The target is a MarR family transcriptional regulator from Paenibacillus, and this sequence may represent one domain of it: MRNNIIEELSEHFMIIMPLLQKKIFDSISAEEIPPVRLSPASGRVLILLHELRRAIVSDLSEQLNISRPNMTPLLEKLVRQELVERIPCENDRRNIYIQITPKGDWVCSEFQRVISGKIKDMLSVYDDIDLSELIVHMNKLKSILLKLPK

The site combines helices and loops. It offers nonpolar side chains such as F25, L38, I47 and F111, alongside charged and polar ones such as D26, R37, R44 and N65.

The starting design, our first running best, is a 73-residue minibinder: MSLKELFDQLYDELREEYADRPGVQEALDEYRGEAFEHVKYTAKKADNPDLVLIVRSVLNEYIFMILLFGAPR

Backbone model:
């Protein structure tokens, strides 16, 4: 019984996440997004730095599951596009801070604005009863997921 | 089923979902090798991994990033 419940929940998560992602992205036109072209790995680094503002390379490597040697070329591409910058750590010369630039911040913020707008458009087709019920379930899911160890 | 075979099956399914968007399919092809290396690295770090979950999670991240940054205009 317990294993059947875990399997069913896993299947639901594996369906829901790509379904939502597809619904959102099918509505986004190329003209709505910044003309920035990055590999998926470089994009993951940029989005994490948008959240953190500044980080050392080892923290980025750990959080993204990207090896430290593979981080170097990804960061080089981001620096070349002026989306991030390297800042030497004066107190630890073996570490370099990576910091998002104003251009990088703007790119990420524009994507967030477009995505948020598409989410609001998608939700606007539901009536108030459905929305009220959905937010109750979303709050419960959030509280359960926050119990997961880091 | 090997990790490579599982990855290839799920990646081809993802690619087929975007048959109406050739630019996305081209980007999926371009970054396929990178995606598999990421899957391998993540699976190696996991203790007793759920391989289907790992592959699908990586693919979700990769298609998300391709849609944001990776497809031609």
């Amino acid at each position: 019984m317990r294993n059947n419940i875990i399997e069913e929940l896993s299947e639901h998560f594996m369906i829901i996440m790509p379904l939502l992602q597809k619904k959102i992205f099918d509505s986004i036109s190329a003209e709505e997004i910044p003309p920035v072209r990055l590999s998926p790995a470089s994009g993951r680094v940029l989005i994490l730095l948008h959240e953190l503002r500044r980080a050392i390379v080892s923290d980025l490597s750990e959080q993204l599951n990207i090896s430290r040697p593979n981080m170097t070329p990804l960061l080089e591409k981001l620096v070349r596009q002026e989306l991030v910058e390297r800042i030497p750590c004066e107190n630890d010369r073996r570490n370099i801070y990576i910091q998002i630039t104003p251009k990088g911040d703007w790119v990420c913020s524009e994507f967030q604005r477009v995505i948020s707008g598409k989410i609001k458009d998608m939700l606007s087709v539901y009536d108030d009863i459905d929305l009220s019920e959905l937010i109750v379930h979303m709050n419960k899911l959030k509280s359960i997921l926050l119990k997961l160890p880091k | 089923m090997s990790l490579k075979e599982l990855f290839d099956q799920l990646y081809d399914e993802l690619r087929e979902e975007y048959a109406d968007r050739p630019g996305v399919q081209e980007a999926l092809d371009e970054y396929r090798g990178e995606a598999f290396e990421h899957v391998k690295y993540t699976a190696k770090k996991a203790d007793n991994p759920d391989l289907v979950l790992i592959v699908r999670s990586v693919l979700n991240e990769y298609i998300f990033m391709i849609l944001l940054f990776g497809a031609p205009r």

All structures and binding changes here are computed predictions, and none has been measured. Mutations are always in the binder, and each variant is built on and compared with the running best.

## Variant 1

Problem: On helix 3, binder E61 forms a salt bridge with target R44, and Y62 rests on target P40. What do E61R and Y62I do together?

Solution: Predicted binding is far weaker, and the binder cannot be placed with confidence. An arginine facing R44 probably brings repulsion, although the lost aromatic ring may also matter.

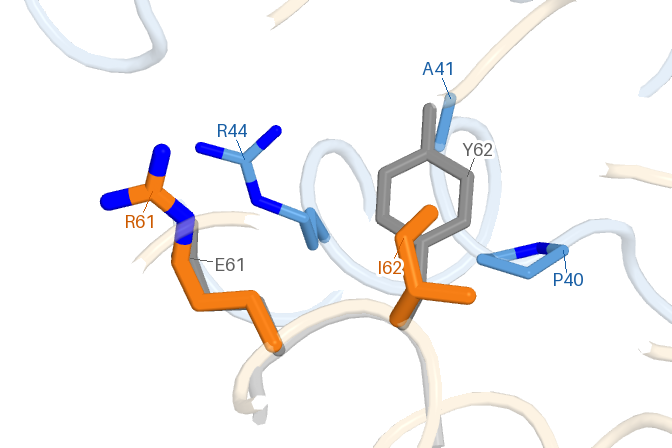
Y62I and E61R near target P40, A41 and R44, with old side chains gray, new ones orange and target residues blue. Dashes in these pictures mark polar contacts in a single prediction; the text counts only contacts that most of the models share.

## Variant 2

Problem: Binder Y31, on helix 2, lies against target S39 and P40. What if Y31S accompanies E61Q, which neutralizes the partner of target R44?

Solution: This variant is expected to be a weaker binder. S31 reaches only P40, and Q61 holds R44 by a hydrogen bond in place of the salt bridge. Either loss could be responsible.

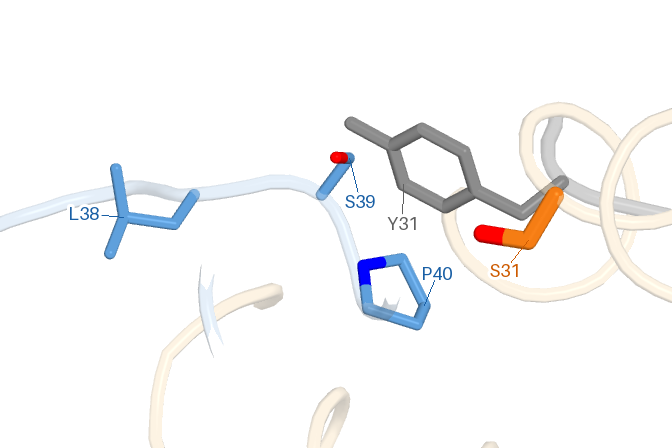
Y31S beside target L38, S39 and P40.

## Variant 3

Problem: Binder E34, on helix 2, hydrogen-bonds to the backbone of target A41, while R56, on helix 3, touches target M14. How do E34F and R56W fare?

Solution: Predicted binding is much weaker, with no reliable placement of the binder. Phenylalanine cannot make the glutamate's hydrogen bond, and either ring might crowd the interface, but their effects cannot be separated.

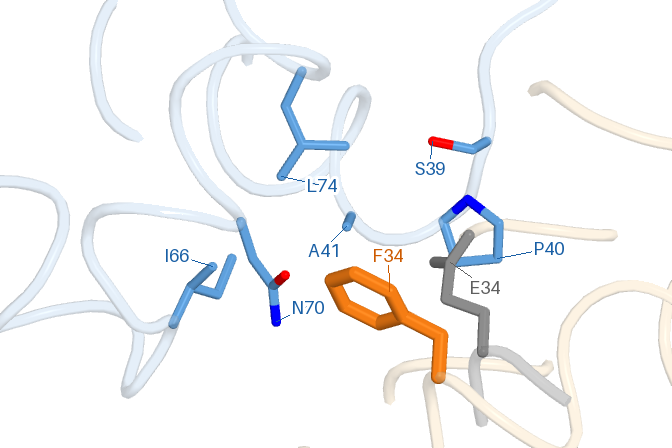
E34F with target S39, P40, A41, I66, N70 and L74.

## Variant 4

Problem: Binder P72, in the terminal loop, only grazes target R37. What follows from P72T?

Solution: Predicted binding weakens. T72 meets target A30, but binder R73 now sits near the like-charged R37. Binder F69 loses its backbone hydrogen bond to target L38 and its contact with L46, and binder Y41 leaves target I66. Proline's rigidity may have kept the tail in position.

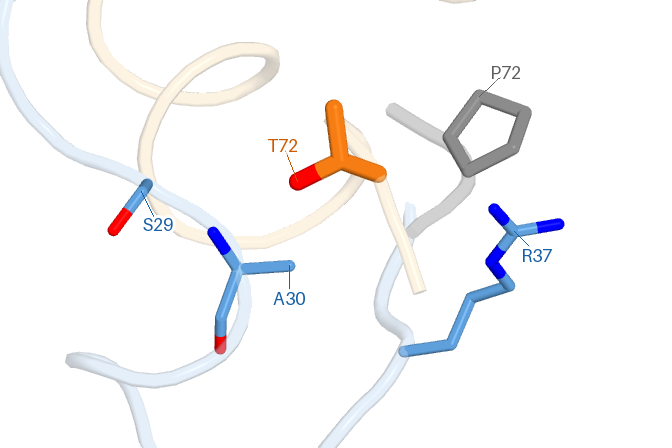
P72T near target S29, A30 and R37.

## Variant 5

Problem: Binder L68, on helix 3, packs against target F25 and F111. What happens when L68G is paired with P72F in the tail beside target R37?

Solution: We expect a weaker binder. G68 only brushes target I33 and F111, and F72 hardly touches R37. Despite new polar contacts elsewhere, binder F64 loses target Q21 and binder F69 loses target L46. Glycine plausibly leaves a hydrophobic gap, though the proline is gone too.

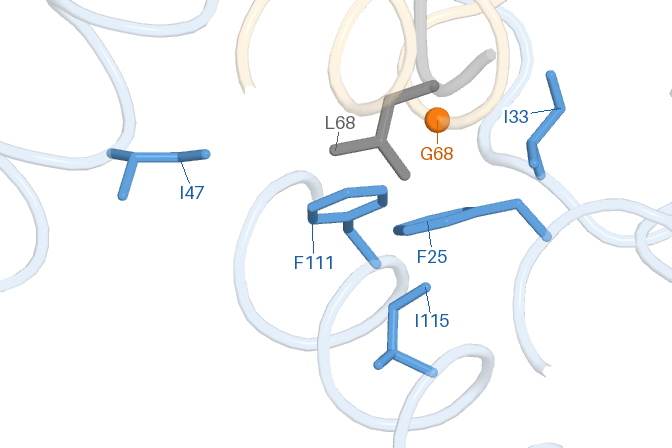
L68G among target F25, I33, I47, F111 and I115.

## Variant 6

Problem: Binder F69, on helix 3, sits among target L38, G43, L46, I47 and F111, while E17, on helix 1, skims target K22. What do E17Q and F69M bring?

Solution: Predicted binding is weaker. M69 loses L46, I47 and the backbone hydrogen bond to L38, while Q17 has no lasting contact. Methionine probably fills the pocket less well, although E17Q may contribute.

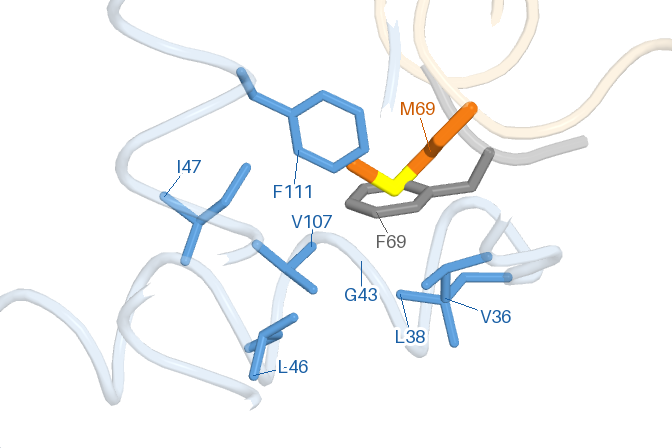
F69M among target V36, L38, G43, L46, I47, V107 and F111.

## Variant 7

Problem: Binder F64, on helix 3, leans on target Q21 and F25. Does F64L change anything?

Solution: Predicted binding is about the same. Leucine keeps both partners, and binder Y18 gains a hydrogen bond to target D26. The ring appears dispensable, but the running best stays as it is.

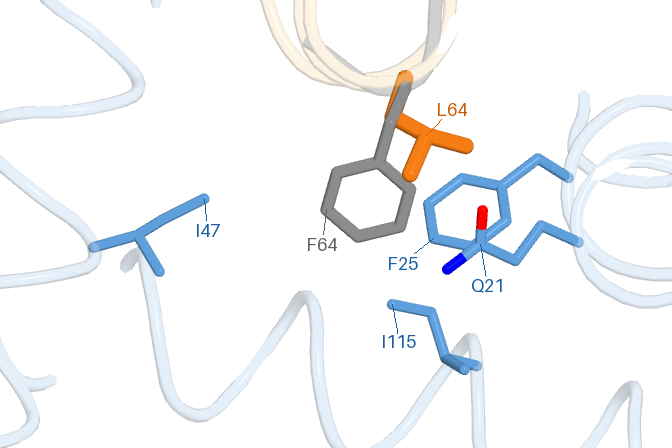
F64L with target Q21, F25, I47 and I115.

## Variant 8

Problem: Binder F64 touches target Q21 and F25, and binder L68 touches F25 and F111. What about F64M with L68K?

Solution: The pair is expected to make a weaker binder. Both new side chains keep those partners, and binder E30 gains a salt bridge to target R37, so the contacts do not explain the decline. Placing lysine's charge among aromatic rings is a plausible cost.

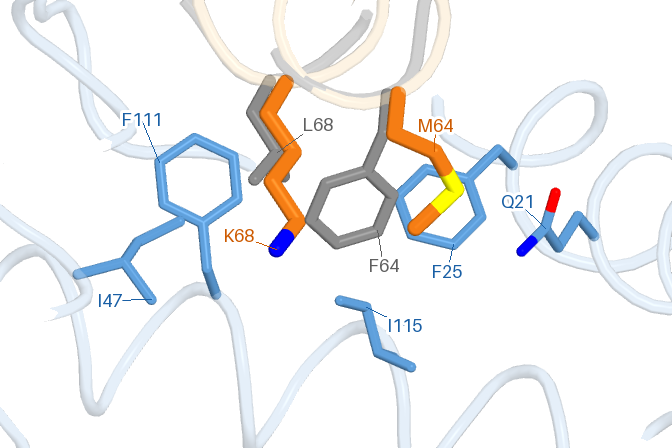
L68K and F64M near target Q21, F25, I47, F111 and I115.

## Variant 9

Problem: Binder F64 still rests on target Q21 and F25. How does F64I compare?

Solution: Predicted binding is stronger, and F64I enters the running best. I64 keeps the same partners. On helix 1, binder E17 gains a salt bridge to target K22, and Y18 packs against and hydrogen-bonds to target D26. The smaller side chain may let that helix settle closer, though size alone cannot explain why leucine made no difference.

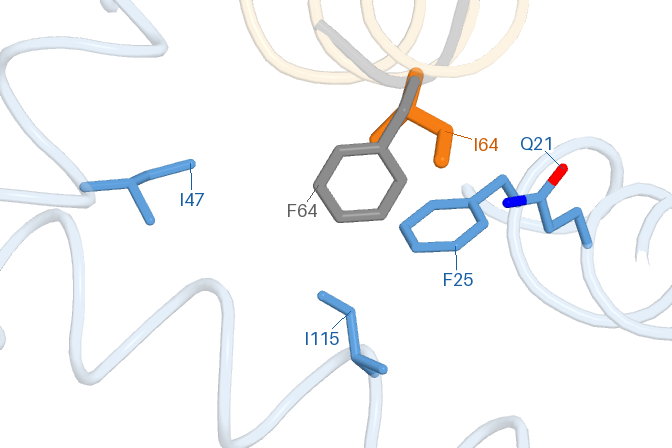
F64I with target Q21, F25, I47 and I115.

## Variant 10

Problem: Binder Y41, on helix 2, covers target N65, I66 and S67, while binder R56 now barely reaches target M14. What do Y41D and R56K do?

Solution: Predicted binding becomes weaker. K56 packs against M14, but D41 only grazes N65. Losing the ring's broad cover of this loop is the likelier cause.

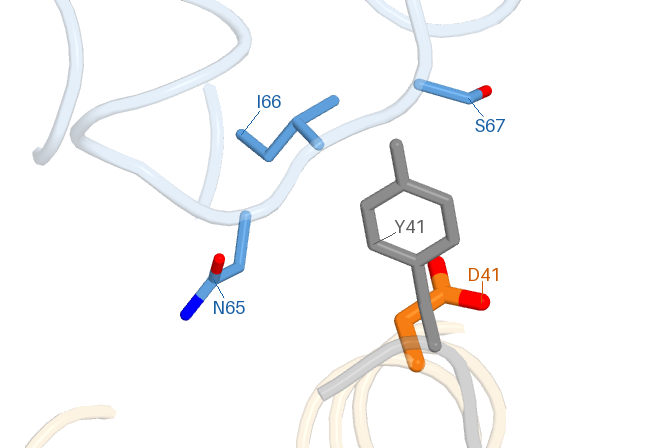
Y41D beside target N65, I66 and S67.

## Variant 11

Problem: Binder E61 retains its salt bridge to target R44. What does E61Q do alone?

Solution: The result is expected to be a weaker binder. Q61 touches and hydrogen-bonds to R44, while binder H38 loses its hydrogen bond to the backbone of target N65. Since the shape hardly changes, the negative charge seems to matter, consistent with variants 1 and 2.

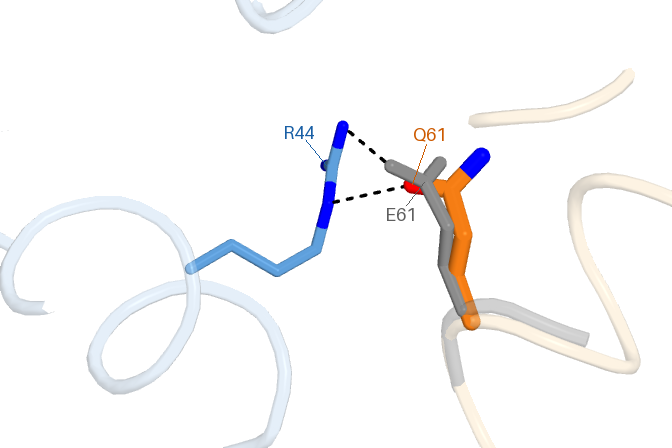
E61Q facing target R44.

## Variant 12

Problem: Binder H38, on helix 2, hydrogen-bonds to target R44 and the backbone of N65, and also rests on N65. Binder A71, in the tail, has no steady partner. What of H38N with A71L?

Solution: Predicted binding is stronger, so both mutations are carried forward. N38 keeps only the backbone bond, and L71 brushes target R37. Binder E30 gains a salt bridge to R37, while binder E34 and T42 settle against target A41 and N65, respectively. Helix 2 may sit more snugly, but neither mutation can be credited alone.

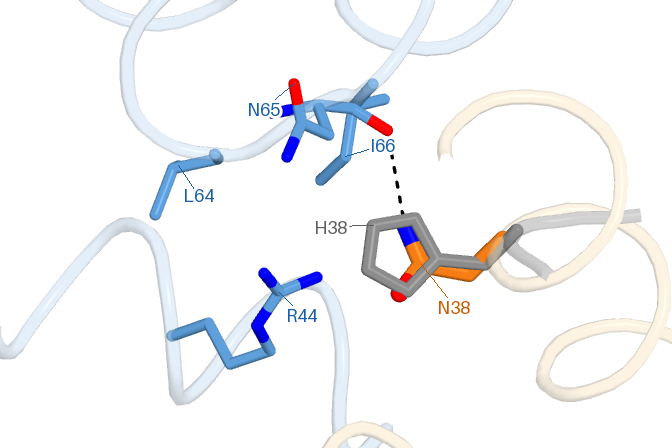
H38N near target R44, L64, N65 and I66.

## Variant 13

Problem: Binder I64 lies against target Q21 and F25. What does I64M do?

Solution: Predicted binding is essentially unchanged, and I64 stays. Methionine keeps both partners, and binder R73 gains a hydrogen bond to the backbone of target A30. This tolerance suggests that L68K was the liability in variant 8.

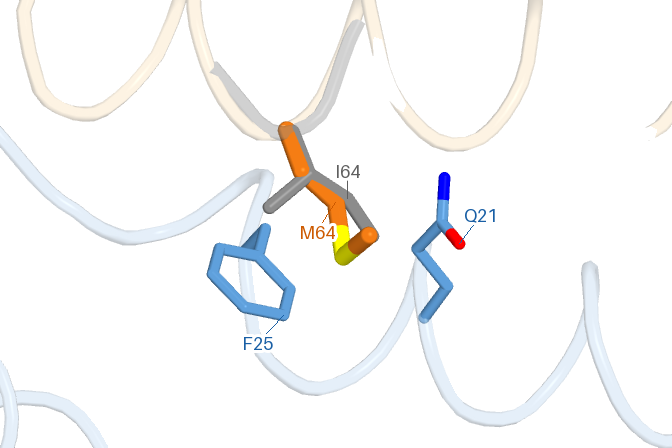
I64M beside target Q21 and F25.

## Variant 14

Problem: Binder Y18 packs against and hydrogen-bonds to target D26, and binder N38 bonds to the backbone of target N65. How do Y18R and N38D fare?

Solution: We expect a weaker binder. R18 forms a salt bridge with D26, but D38 has no steady contact. Binder E34 and T42 lose their packing, and binder K45 loses its salt bridge to target E62. Aspartate cannot donate asparagine's hydrogen bond, which may loosen helix 2, though Y18R could share the blame.

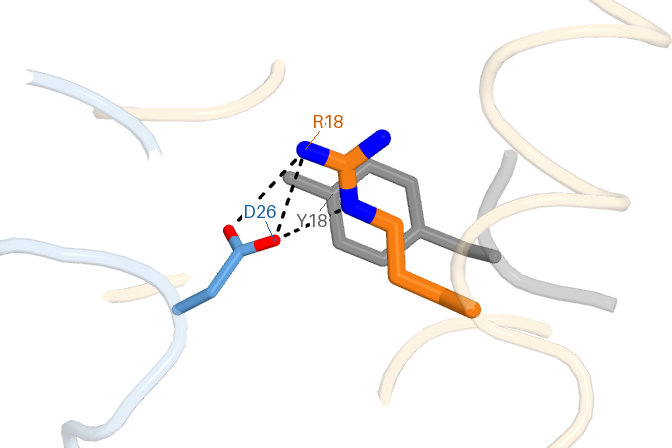
Y18R facing target D26.

## Variant 15

Problem: At the end of helix 3, binder L67 touches target F25, and the backbone of binder G70 hydrogen-bonds to target R37. What do L67Q and G70A do?

Solution: Predicted binding is stronger, and both join the running best. The contacts are unchanged and offer no explanation. Alanine may steady the helix, or glutamine may suit a partly exposed position.

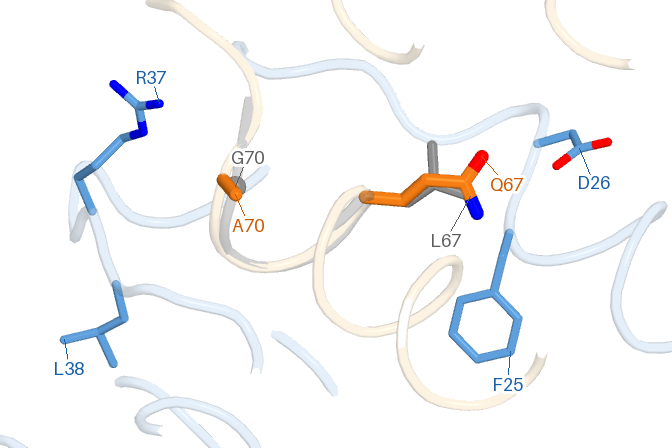
L67Q and G70A near target F25, D26, R37 and L38.

## Variant 16

Problem: The binder's last residue, R73, hydrogen-bonds to the backbone of target A30 and touches P35. What follows from R73L?

Solution: Predicted binding holds about level, and R73 is retained. Leucine packs against target R37 instead, so this end seems able to trade one contact for another.

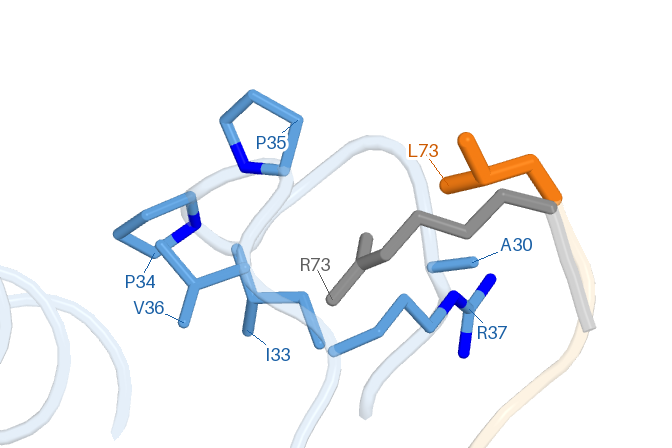
R73L with target A30, I33, P34, P35, V36 and R37.

## Variant 17

Problem: Binder E34 rests on target A41 and hydrogen-bonds to its backbone. What does E34L do?

Solution: This is expected to be a weaker binder. L34 only skims target S39 and A41. The backbone there probably needs a hydrogen-bond acceptor, which neither leucine nor the earlier phenylalanine supplies.

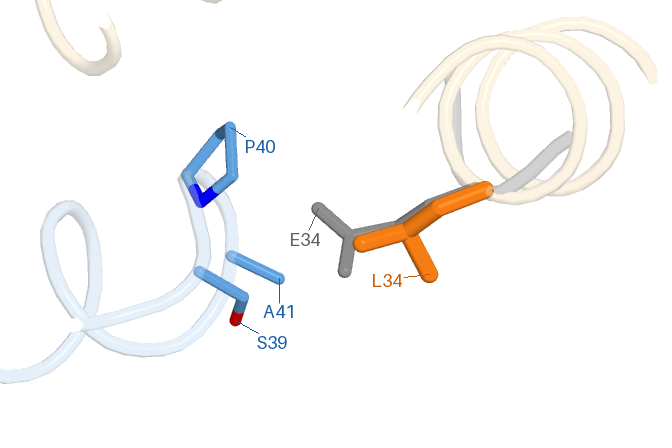
E34L beside target S39, P40 and A41.

## Variant 18

Problem: Binder Y31 touches target S39 and P40, while M65, on helix 3, nestles among target P40, G43, R44 and I47. What about Y31S with M65Y?

Solution: Predicted binding is weaker. S31 again loses S39, while Y65 keeps methionine's partners. Binder L68 gains target I115, but binder N38 loses its bond to target N65. The smaller residue at 31, the bulkier one at 65, or both may be responsible.

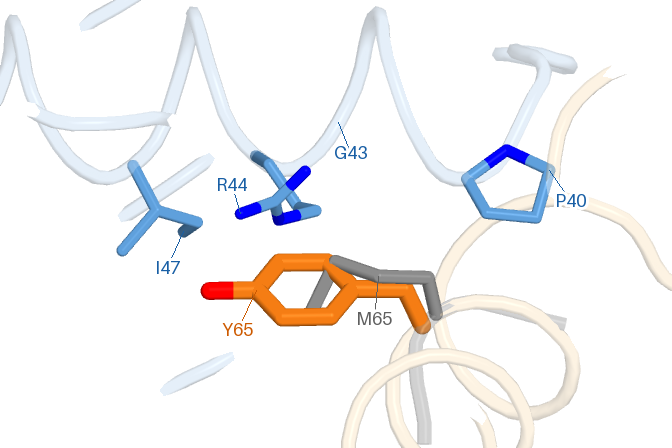
M65Y among target P40, G43, R44 and I47.

## Variant 19

Problem: Binder Y41 covers target N65, I66 and S67, and binder F69 occupies the pocket of target L38, G43, L46, I47 and F111. What do Y41A and F69W do?

Solution: Predicted binding is far weaker. W69 keeps its partners and adds target V36 and V107, while A41 touches only N65. Uncovering that loop may be costly, and tryptophan may strain the pocket despite touching more of it.

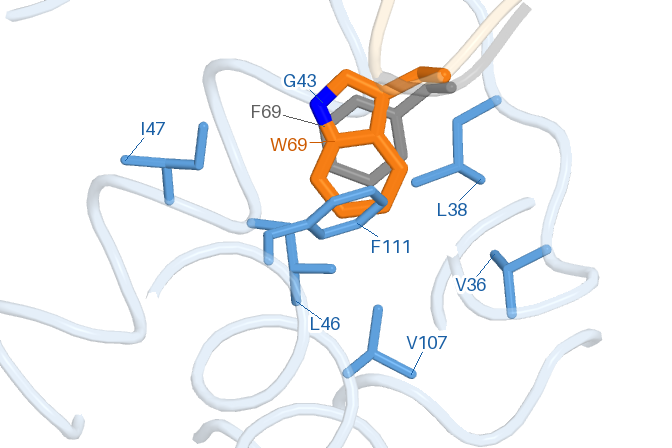
F69W among target V36, L38, G43, L46, I47, V107 and F111.

## What this target wants

The best design overall is variant 15, which carries H38N, F64I, L67Q, G70A and A71L: MSLKELFDQLYDELREEYADRPGVQEALDEYRGEAFENVKYTAKKADNPDLVLIVRSVLNEYIIMIQLFALPR

Its interface is modelled with confidence, and it is expected to be a far stronger binder than the starting design.

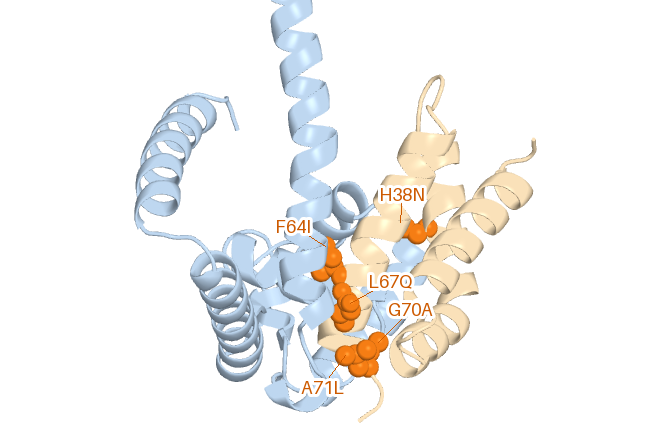
The final complex, with the target pale blue, the binder pale orange and side chains that differ from the start as orange spheres.

The predictions favor a nonpolar face on binder helix 3: F69 in the pocket between target L38 and F111, L68 against target F25 and F111, M65 over target G43, and isoleucine or methionine at 64. Around it, they favor an acidic residue at 61 for target R44, an acceptor at 34 for the backbone of target A41, and a donor at 38 for that of target N65. They also favor keeping Y31, Y41 and Y62 over the target's loops and P40, though these tyrosines, like positions 65, 68 and 69, were only changed in pairs.

The clearest things to avoid are removing the charge at binder 61, making 34 nonpolar and replacing P72. Paired mutations also argue against glycine or a charge at 68, and against methionine or tryptophan at 69.